# A nanobody meets prefoldin: reading an interface through its side chains

The starting design is a nanobody that rests its third binding loop, CDR3, across the helices of an archaeal prefoldin beta subunit and reaches onto a neighbouring strand. All structures and outcomes here come from a structural model, so they are plausible predictions that no experiment has checked.

Target sequence: MVTEDIRQRLQMVVAELQSSAQQVASVSGQIKELEATLEHLSTQEEDRAVYRQSGPLLLEVSDRGKLSEDIEKTITTLKEHEQRLVVQEETLRTQYDQMVKQFEGS

Starting nanobody: QVQLQESGGGLVQAGGSLRLSCTVSGRTSNTLVMGWFRQAAGKGREFVAAMSLLDGSTYHTDSVKGRFTISKDSAKNTMYLQMNSLKPEDTAVYYCAHGKWLLWPYDESRYDNWGQGTQVTVSS

Backbone model:
């Protein structure tokens, strides 16, 4: 009974760790892409047109300053989320390690 | 695979209210934004409302601002669109959608998964 509860909880924690790892990788990749985009914007001549893709269309961005601001805000939000995921992953990993020791020590 | 299913559509008189539901099934580890779009007969799909799952920020197209409210119930894995003061112009098939990109939540190309739609008809 106690061993079965630990086994079920261990399976749940493993699933949560896998999900957390996938989310961290995805969010980290988005941050890197947006940081690279922001760097490219900062090195473009001010009079060059900038376009965004919307399905099959390229739409001119009318306000490059606002685009930069929107990207910066998005990066900030994503970094806050990434930090929460990292902390959650660390917590789950500690729980996993303790549960494995408890399971193996029995 | 994420699967989305809308419900709650129907026929309602102008001035009335409806609440649409979007139930999510399957594994979704990358969803950061949820949105509602609509398509009237003979027209393109247009943005209605969206919500960031990271900070709860909401976005509404101007024509529904103050009348429609997007919300979610994390315990039931369900997103809602509360539609009040309905007008005949709101008649459309309503779609819910999930996306993994926060930038430009009003752009349908940002959404990776779509429901099959639910019809809302507002009679005068």
């Amino acid at each position: 009974m106690v061993t079965e509860d630990i086994r079920q909880r261990l399976q749940m924690v493993v699933a949560e760790l896998q999900s957390s790892a996938q989310q961290v990788a995805s969010v980290s990749g988005q941050i890197k892409e947006l940081e690279a985009t922001l760097e490219h914007l900062s090195t473009q001549e001010e009079d060059r047109a900038v376009y965004r893709q919307s399905g099959p269309l390229l739409l001119e961005v009318s306000d490059r300053g606002k685009l930069s601001e929107d990207i910066e805000k998005t990066i900030t939000t994503l970094k806050e989320h990434e930090q929460r995921l990292v902390v959650q992953e660390e917590t789950l990993r500690t729980q996993y390690d303790q549960m494995v020791k408890q399971f193996e020590g029995s | 695979q994420v699967q989305l299913q809308e419900s709650g559509g129907g026929l309602v008189q102008a001035g009335g209210s409806l609440r649409l539901s979007c139930t999510v099934s399957g594994r979704t580890s990358n969803t950061l934004v949820m949105g509602w779009f609509r398509q009237a007969a003979g027209k393109g799909r247009e943005f209605v409302a969206a919500m960031s799952l990271l900070d709860g920020s909401t976005y509404h197209t101007d024509s529904v601002k103050g009348r429609f409210t997007i919300s979610k119930d994390s315990a039931k894995n369900t997103m809602y669109l509360q539609m009040n003061s309905l007008k005949p112009e709101d008649t459309a098939v309503y779609y819910c959608a999930h996306g993994k990109w926060l930038l430009w939540p009003y752009d349908e190309s940002r959404y990776d998964n779509w429901g099959q739609g639910t019809q809302v008809t507002v009679s005068s």

Residues are numbered sequentially along each chain, with no antibody numbering scheme. In CDR3, the backbone of K100 hydrogen-bonds to target Q30, and W101 lies against that same glutamine. Binder L102 nestles among target T74, T77 and L78, binder L103 meets target D70 and I71, and binder W104 leans on target R52 and L67. At the strand, binder D107 forms a salt bridge with target R52 and a hydrogen bond with target S54. CDR2 adds L54, which rests on target T77 and H81.

Each variant is compared with the working design, meaning the best one so far.

## CDR3 and the CDR1 rim

What happens when two binder leucines become their isomer, through L32->I and L103->I? The variant ranks lower. L32 only grazes target Q30, L78 and H81, while L103 sits against target D70 and I71. Isoleucine branches closer to the backbone and may fit differently, but the variant cannot be placed reliably enough to tell.

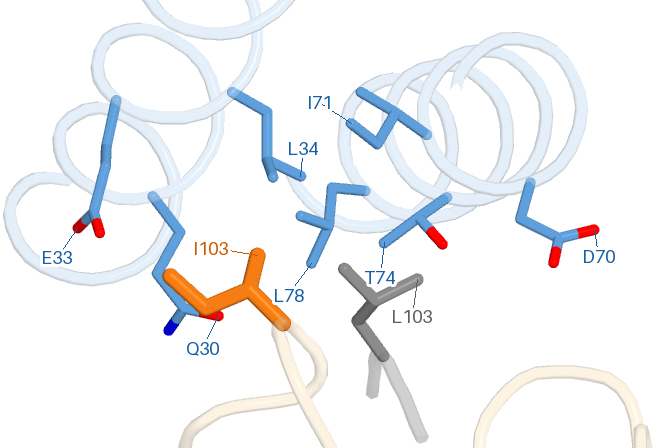
L103->I among target residues including D70 and I71, with the old side chain gray, the new one orange and the target's residues blue. In every panel, a dashed line is a polar contact in that particular model; the text goes by what most predictions agree on, which may be fewer bonds.

How does the binder fare with L102->V and D107->N? It underperforms badly in silico and finds no dependable pose. Valine has less reach toward target T74, T77 and L78, and asparagine lacks the charge that pairs with target R52. Either loss could be responsible.

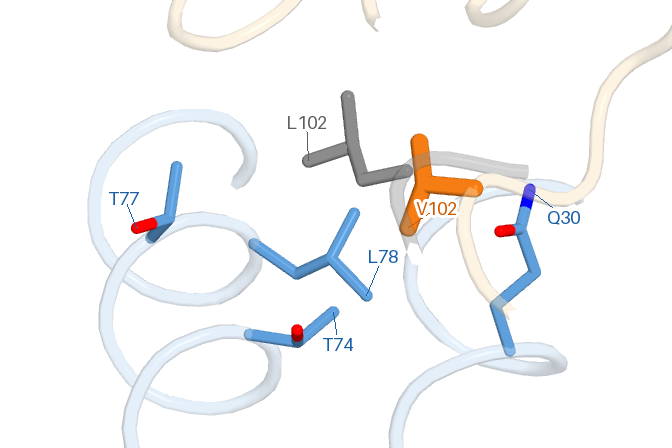
L102->V beside target Q30, T74, T77 and L78.

And if D107->N is paired with L32->T? The modelled interaction again gets much weaker, with the binder's placement uncertain. Since L32 hardly meets the target, the shared loss of the aspartate's charge beside target R52 is the natural suspect, though neither variant tests it alone.

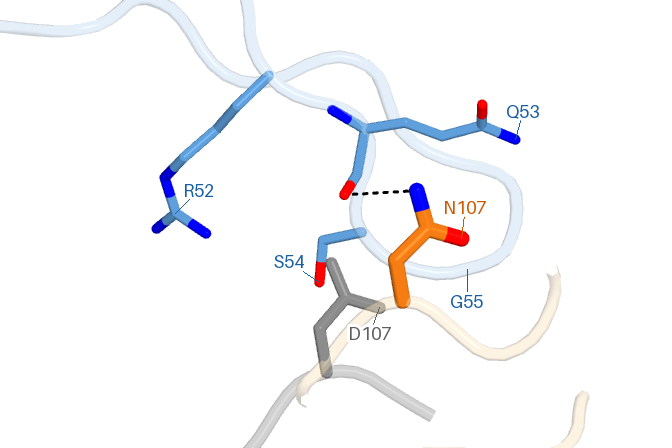
D107->N beside target R52, Q53, S54 and G55.

What do R27->K and S109->G do? Together they rank lower, and no clear pose emerges. Binder R27 only brushes target S19, as binder S109 does target S54 and G55, so these faint contacts explain little. Lysine keeps the positive charge, while glycine might loosen CDR3.

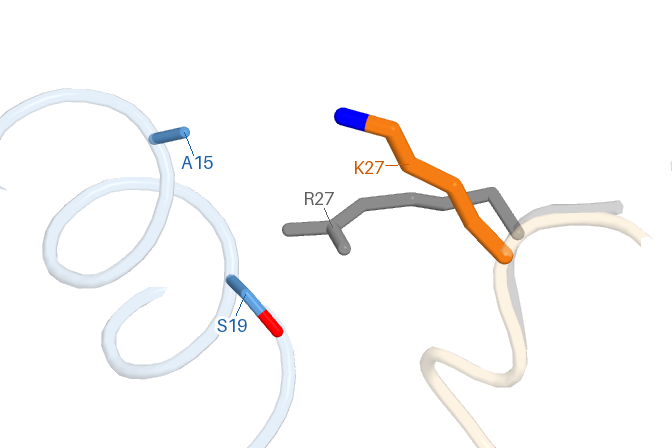
R27->K near target A15 and S19, with the variant laid onto the earlier design's pose.

Does the loop take to K100->R with L102->F? No, this variant ranks far lower and cannot be docked with confidence. K100 bonds to target Q30 through its backbone, which arginine could also do. Phenylalanine may be too bulky for leucine's place among target T74, T77 and L78, but the two effects cannot be separated.

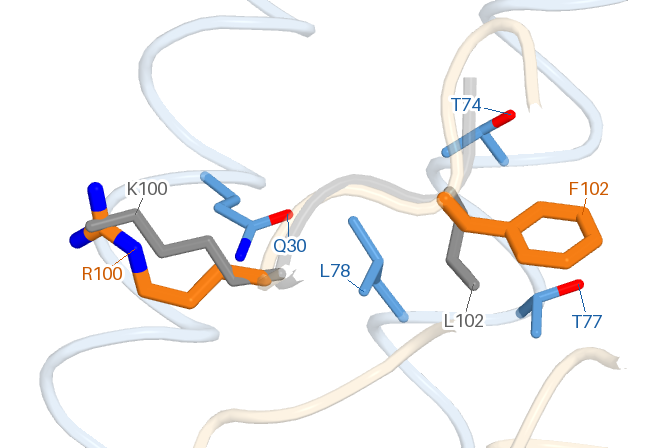
L102->F and K100->R near target Q30, T74, T77 and L78, with the variant laid onto the earlier design's pose.

What if K100->R comes with W104->D? The result underperforms in silico, again without a trustworthy pose. Aspartate might seem a partner for target R52, but it gives up the broad ring that covers both R52 and L67, and it could bring negative charge close to target D70.

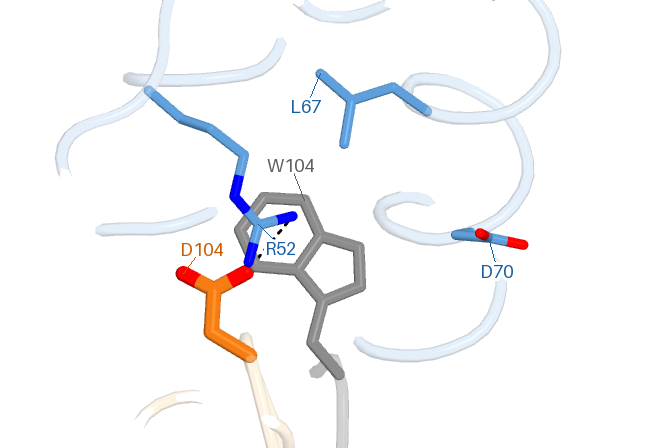
W104->D beside target R52, L67 and D70.

## Around target Q30 and along the loop

How do K100->P and W101->Y change things? The modelled interaction gets much stronger, and both replacements enter the working design. The contacts do not explain the gain: P100 keeps the backbone hydrogen bond to target Q30, and Y101 lies against Q30 as tryptophan did. Proline restricts the backbone and may hold the loop in a useful shape, or the smaller aromatic ring may fit more comfortably.

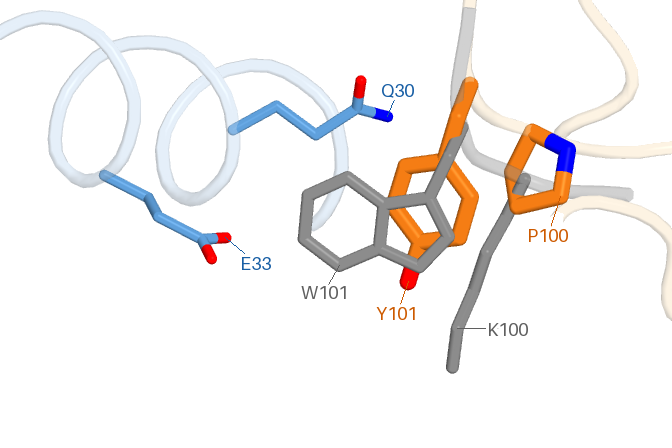
W101->Y and K100->P beside target Q30 and E33.

From here, what comes of Y101->V with D107->N? The variant ranks far lower. V101 still touches target Q30, but N107 has no lasting contact in place of the bonds to target R52 and S54. The binder shifts, with CDR2 residues D55 and S57 bonding to target T77 and K73, while L102, L103 and W104 lose their respective contacts with target T77, D70 and R52. This suggests that D107 helps position the whole loop.

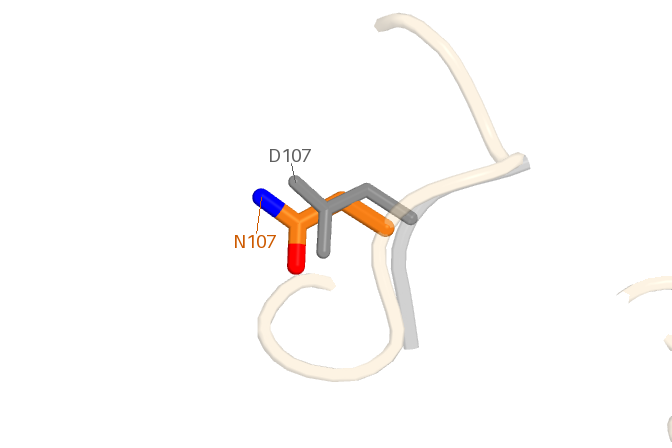
D107->N with the old binder laid onto the new pose and no target residue close enough to draw.

Where do P100->L and S109->E leave the design? They rank lower. L100 preserves the backbone bond to target Q30, while E109 loses serine's light touch on target S54 and G55. Binder D55 gains contact with target T77 and the L102 backbone bonds to target Q30, but CDR3 packing against target T77, D70 and R52 is lost. If proline matters, it probably does so through loop shape.

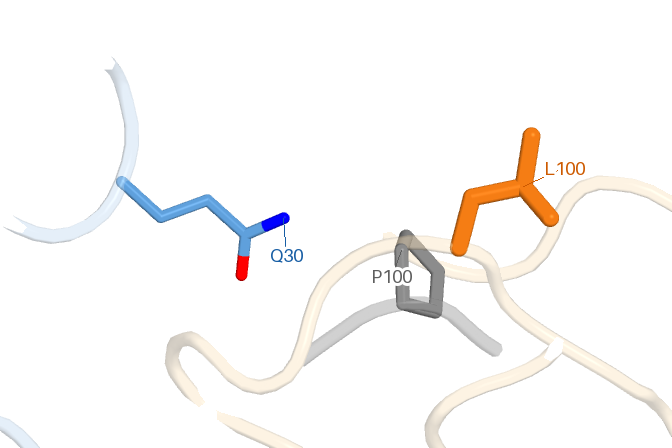
P100->L beside target Q30.

What about T28->R together with P100->H? This pair underperforms by a wide margin in silico, leaving the pose unresolved. Binder T28 has no stable target contact to lose, whereas histidine removes proline's constraint where the backbone meets target Q30. That fits the idea about loop shape, although the added arginine may contribute.

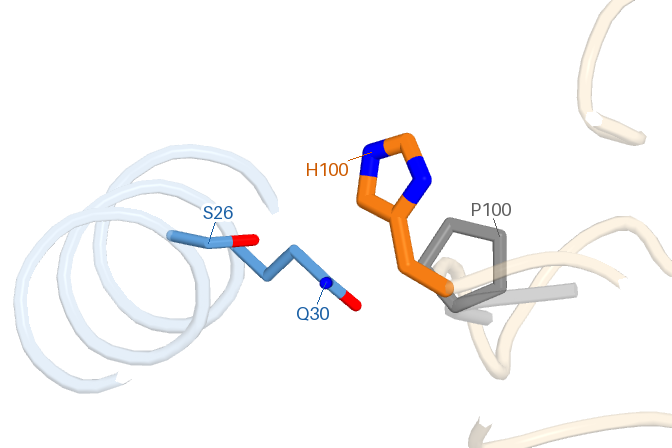
P100->H near target S26 and Q30.

How does the interface respond to R27->N and Y101->G? The modelled interaction becomes far weaker, and the binder has no convincing placement. R27 merely skims target A15. Glycine, however, removes the ring that lies on target Q30 and makes the backbone more flexible, plausibly the greater disturbance.

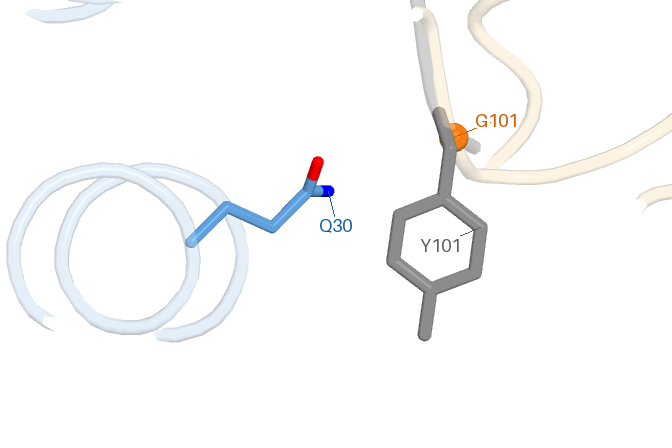
Y101->G beside target Q30.

## The loop bases and the CDR3 contact face

Do V33->A and G99->S make a difference? Yes, the variant outperforms the working design in silico, and both replacements are carried forward. Neither binder position makes a steady target contact before or after, so the contacts offer no explanation. A smaller side chain at 33 and a less flexible residue at 99 might adjust how the loops are supported.

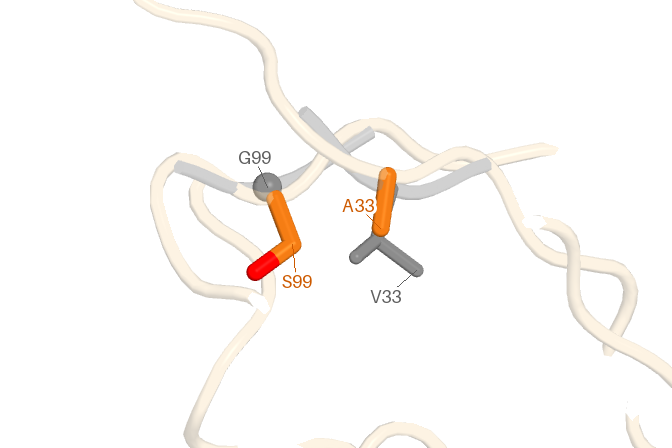
V33->A and G99->S, with no target residue near enough to draw.

Can the negative charge move along the loop, through D107->S and S109->D? The variant ranks far lower. S107 only grazes target Q53, the bonds to target R52 and S54 are gone, and D109 loses the packing that S109 now has on target S54. The pose shifts, bringing CDR2 onto target T77 and K73 as L103 leaves target D70 and W104 leaves target R52 and L67. The charge's exact location seems to matter.

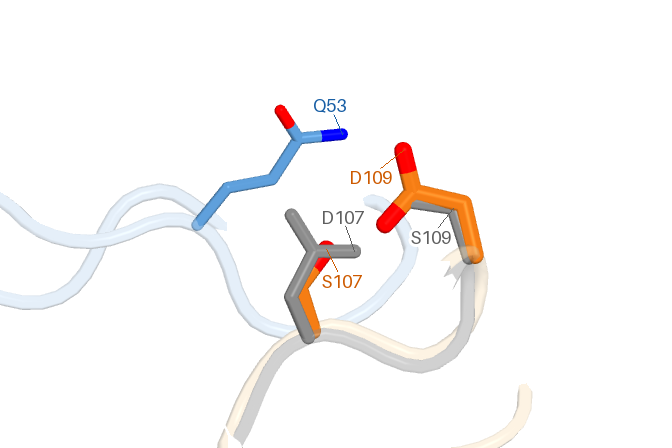
D107->S and S109->D near target Q53, with the old binder laid onto the new pose.

What follows from R27->I and P100->N? The modelled interaction weakens sharply. I27 loses faint contacts with target A15 and S19, while N100 retains the backbone bond to target Q30. Even so, the binder moves, gaining CDR2 bonds to target T77 and K73 and losing CDR3 packing on target D70, R52 and L67. The Q30 bond alone appears unable to hold the pose.

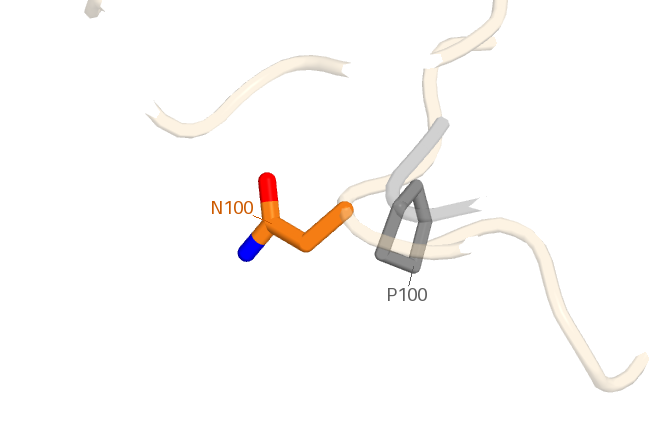
P100->N, with no target residue within drawing distance.

How do two phenylalanines, Y101->F and L103->F, compare? They underperform in silico. F101 stays against target Q30, but F103 lies on target L34 instead of D70. Binder S57, L102 and Y106 gain contacts with target K73, Q30 and R52 respectively, yet D107 loses its bonds to target R52 and S54. The new contacts apparently do not make up for that anchor.

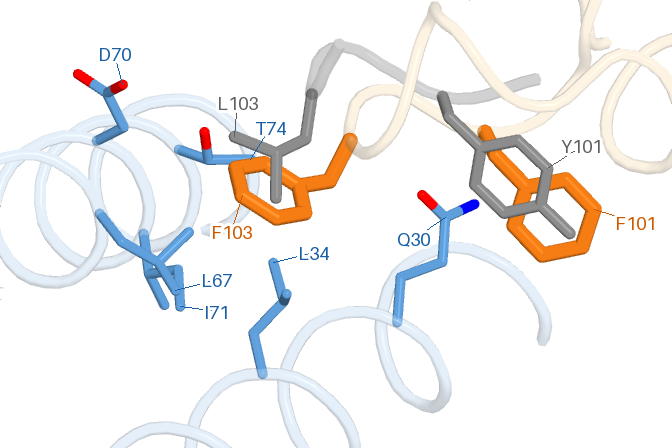
L103->F and Y101->F among target residues including Q30, L34 and D70.

What of two smaller residues, S29->G and L103->T? This variant ranks much lower. S29 brushes target S19, Q22 and Q23, and glycine keeps only the last, while T103 trades target D70 for L34. In the shifted pose, gains include a salt bridge from binder R110 to target E33, but W104 leaves target R52 and L67 and D107 loses its salt bridge. Leucine's shape at 103 may help keep these neighbours aligned.

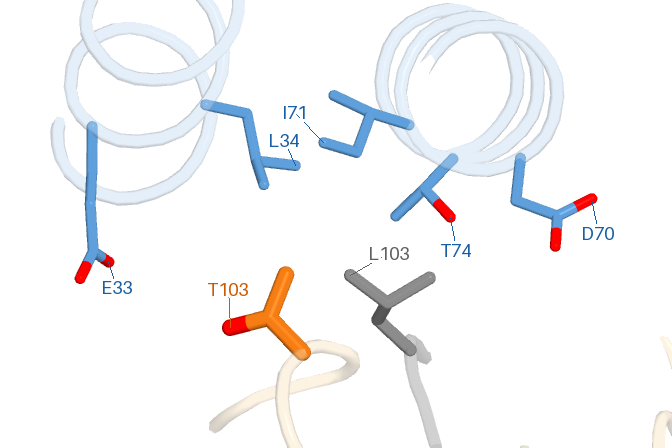
L103->T among target E33, L34, D70, I71 and T74.

## The target's strand and the helices beside it

What is the effect of Y106->E with S109->Y? The modelled interaction gets stronger, and both join the working design. Where Y106 scarcely reaches target R52, E106 forms a salt bridge with it, alongside that of D107. Y109 extends serine's contact with target S54 across G55 and P56, a turn that suits a flat ring. Either replacement, or both, could supply the gain.

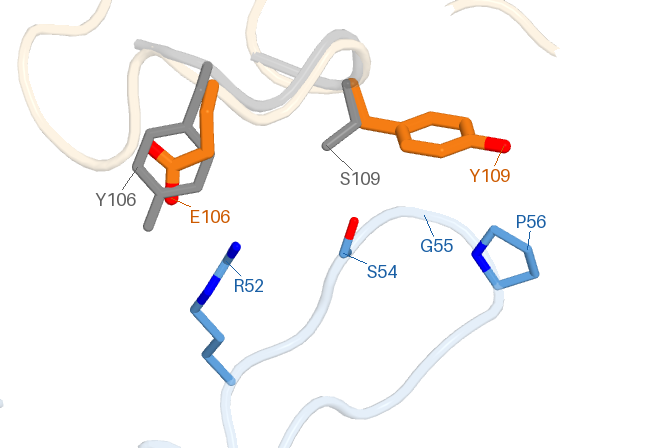
S109->Y and Y106->E beside target R52, S54, G55 and P56.

How does the design do with Y101->F and Y109->G? It underperforms heavily in silico. F101 still lies against target Q30, whereas G109 loses the contact with target S54, G55 and P56. That points toward the missing ring at 109, although Y101->F appears only in lower-ranking variants and may share the blame.

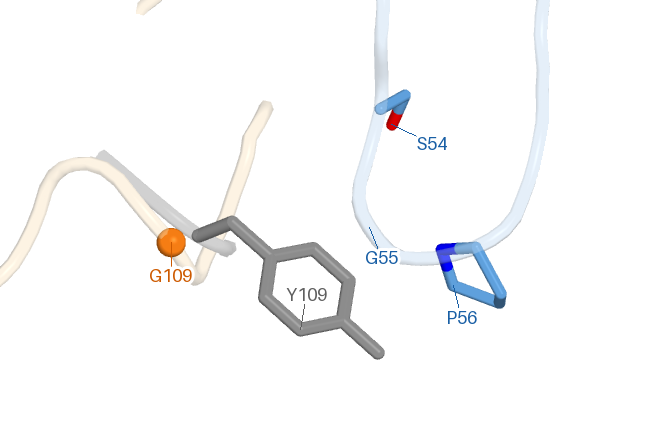
Y109->G beside target S54, G55 and P56.

What do the polar replacements L103->N and D107->T bring? The variant ranks lower. N103 leaves target D70, hydrogen-bonds to target E33 and the Q30 backbone, and rests against Q30 and L34. T107 keeps no steady hold on the target. The shifted binder gains contacts through D55 and the L102 backbone, but L102, W104 and Y109 part from target T77, L67 and S54 respectively. The new hydrogen bonds seem a poor exchange for the earlier arrangement.

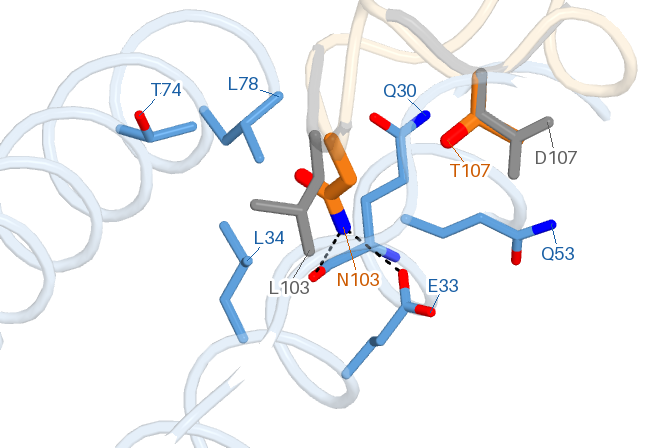
L103->N and D107->T near target residues including Q30, E33, L34 and Q53, with the old binder laid onto the new pose.

## The whole interface

The best design carries V33->A, G99->S, K100->P, W101->Y, Y106->E and S109->Y, and it ranks far higher than the start.

Final nanobody: QVQLQESGGGLVQAGGSLRLSCTVSGRTSNTLAMGWFRQAAGKGREFVAAMSLLDGSTYHTDSVKGRFTISKDSAKNTMYLQMNSLKPEDTAVYYCAHSPYLLWPEDEYRYDNWGQGTQVTVSS

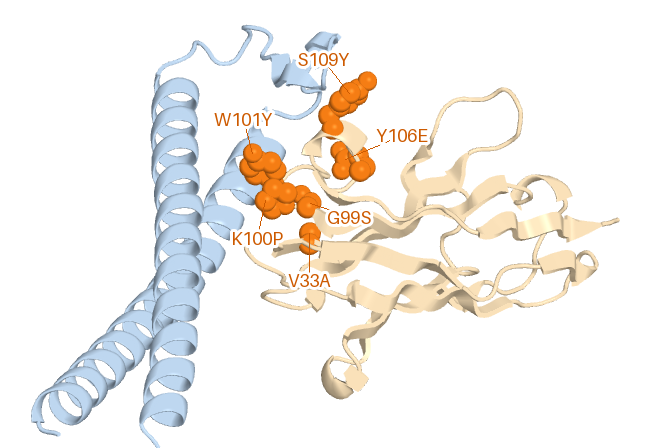
The final complex, with the target pale blue, the binder pale orange and side chains that differ from the start shown as orange spheres.

The predictions favor a CDR3 that lays hydrophobic side chains on the target's helices and brings negative charge to its strand. On the helices, that means leucine at 102 against target T74, T77 and L78, leucine at 103 against target D70, and tryptophan at 104 spanning target L67 and R52, with CDR2's L54 on target T77 and H81. At the strand, it means acidic residues at 106 and 107 for target R52, with D107 also bonding to target S54, and tyrosine at 109 over target S54, G55 and P56. Beside target Q30, the favored pair is proline at 100 and tyrosine at 101, while binder A33 and S99 may help indirectly.

Because the replacements come in pairs, these individual preferences remain inferences. Still, the predictions argue against removing the charge at 107, giving up the proline, reshaping the leucines at 102 and 103, or stripping the rings from 101, 104 and 109. Variants that gain contacts elsewhere while loosening their hold on target R52 consistently rank lower.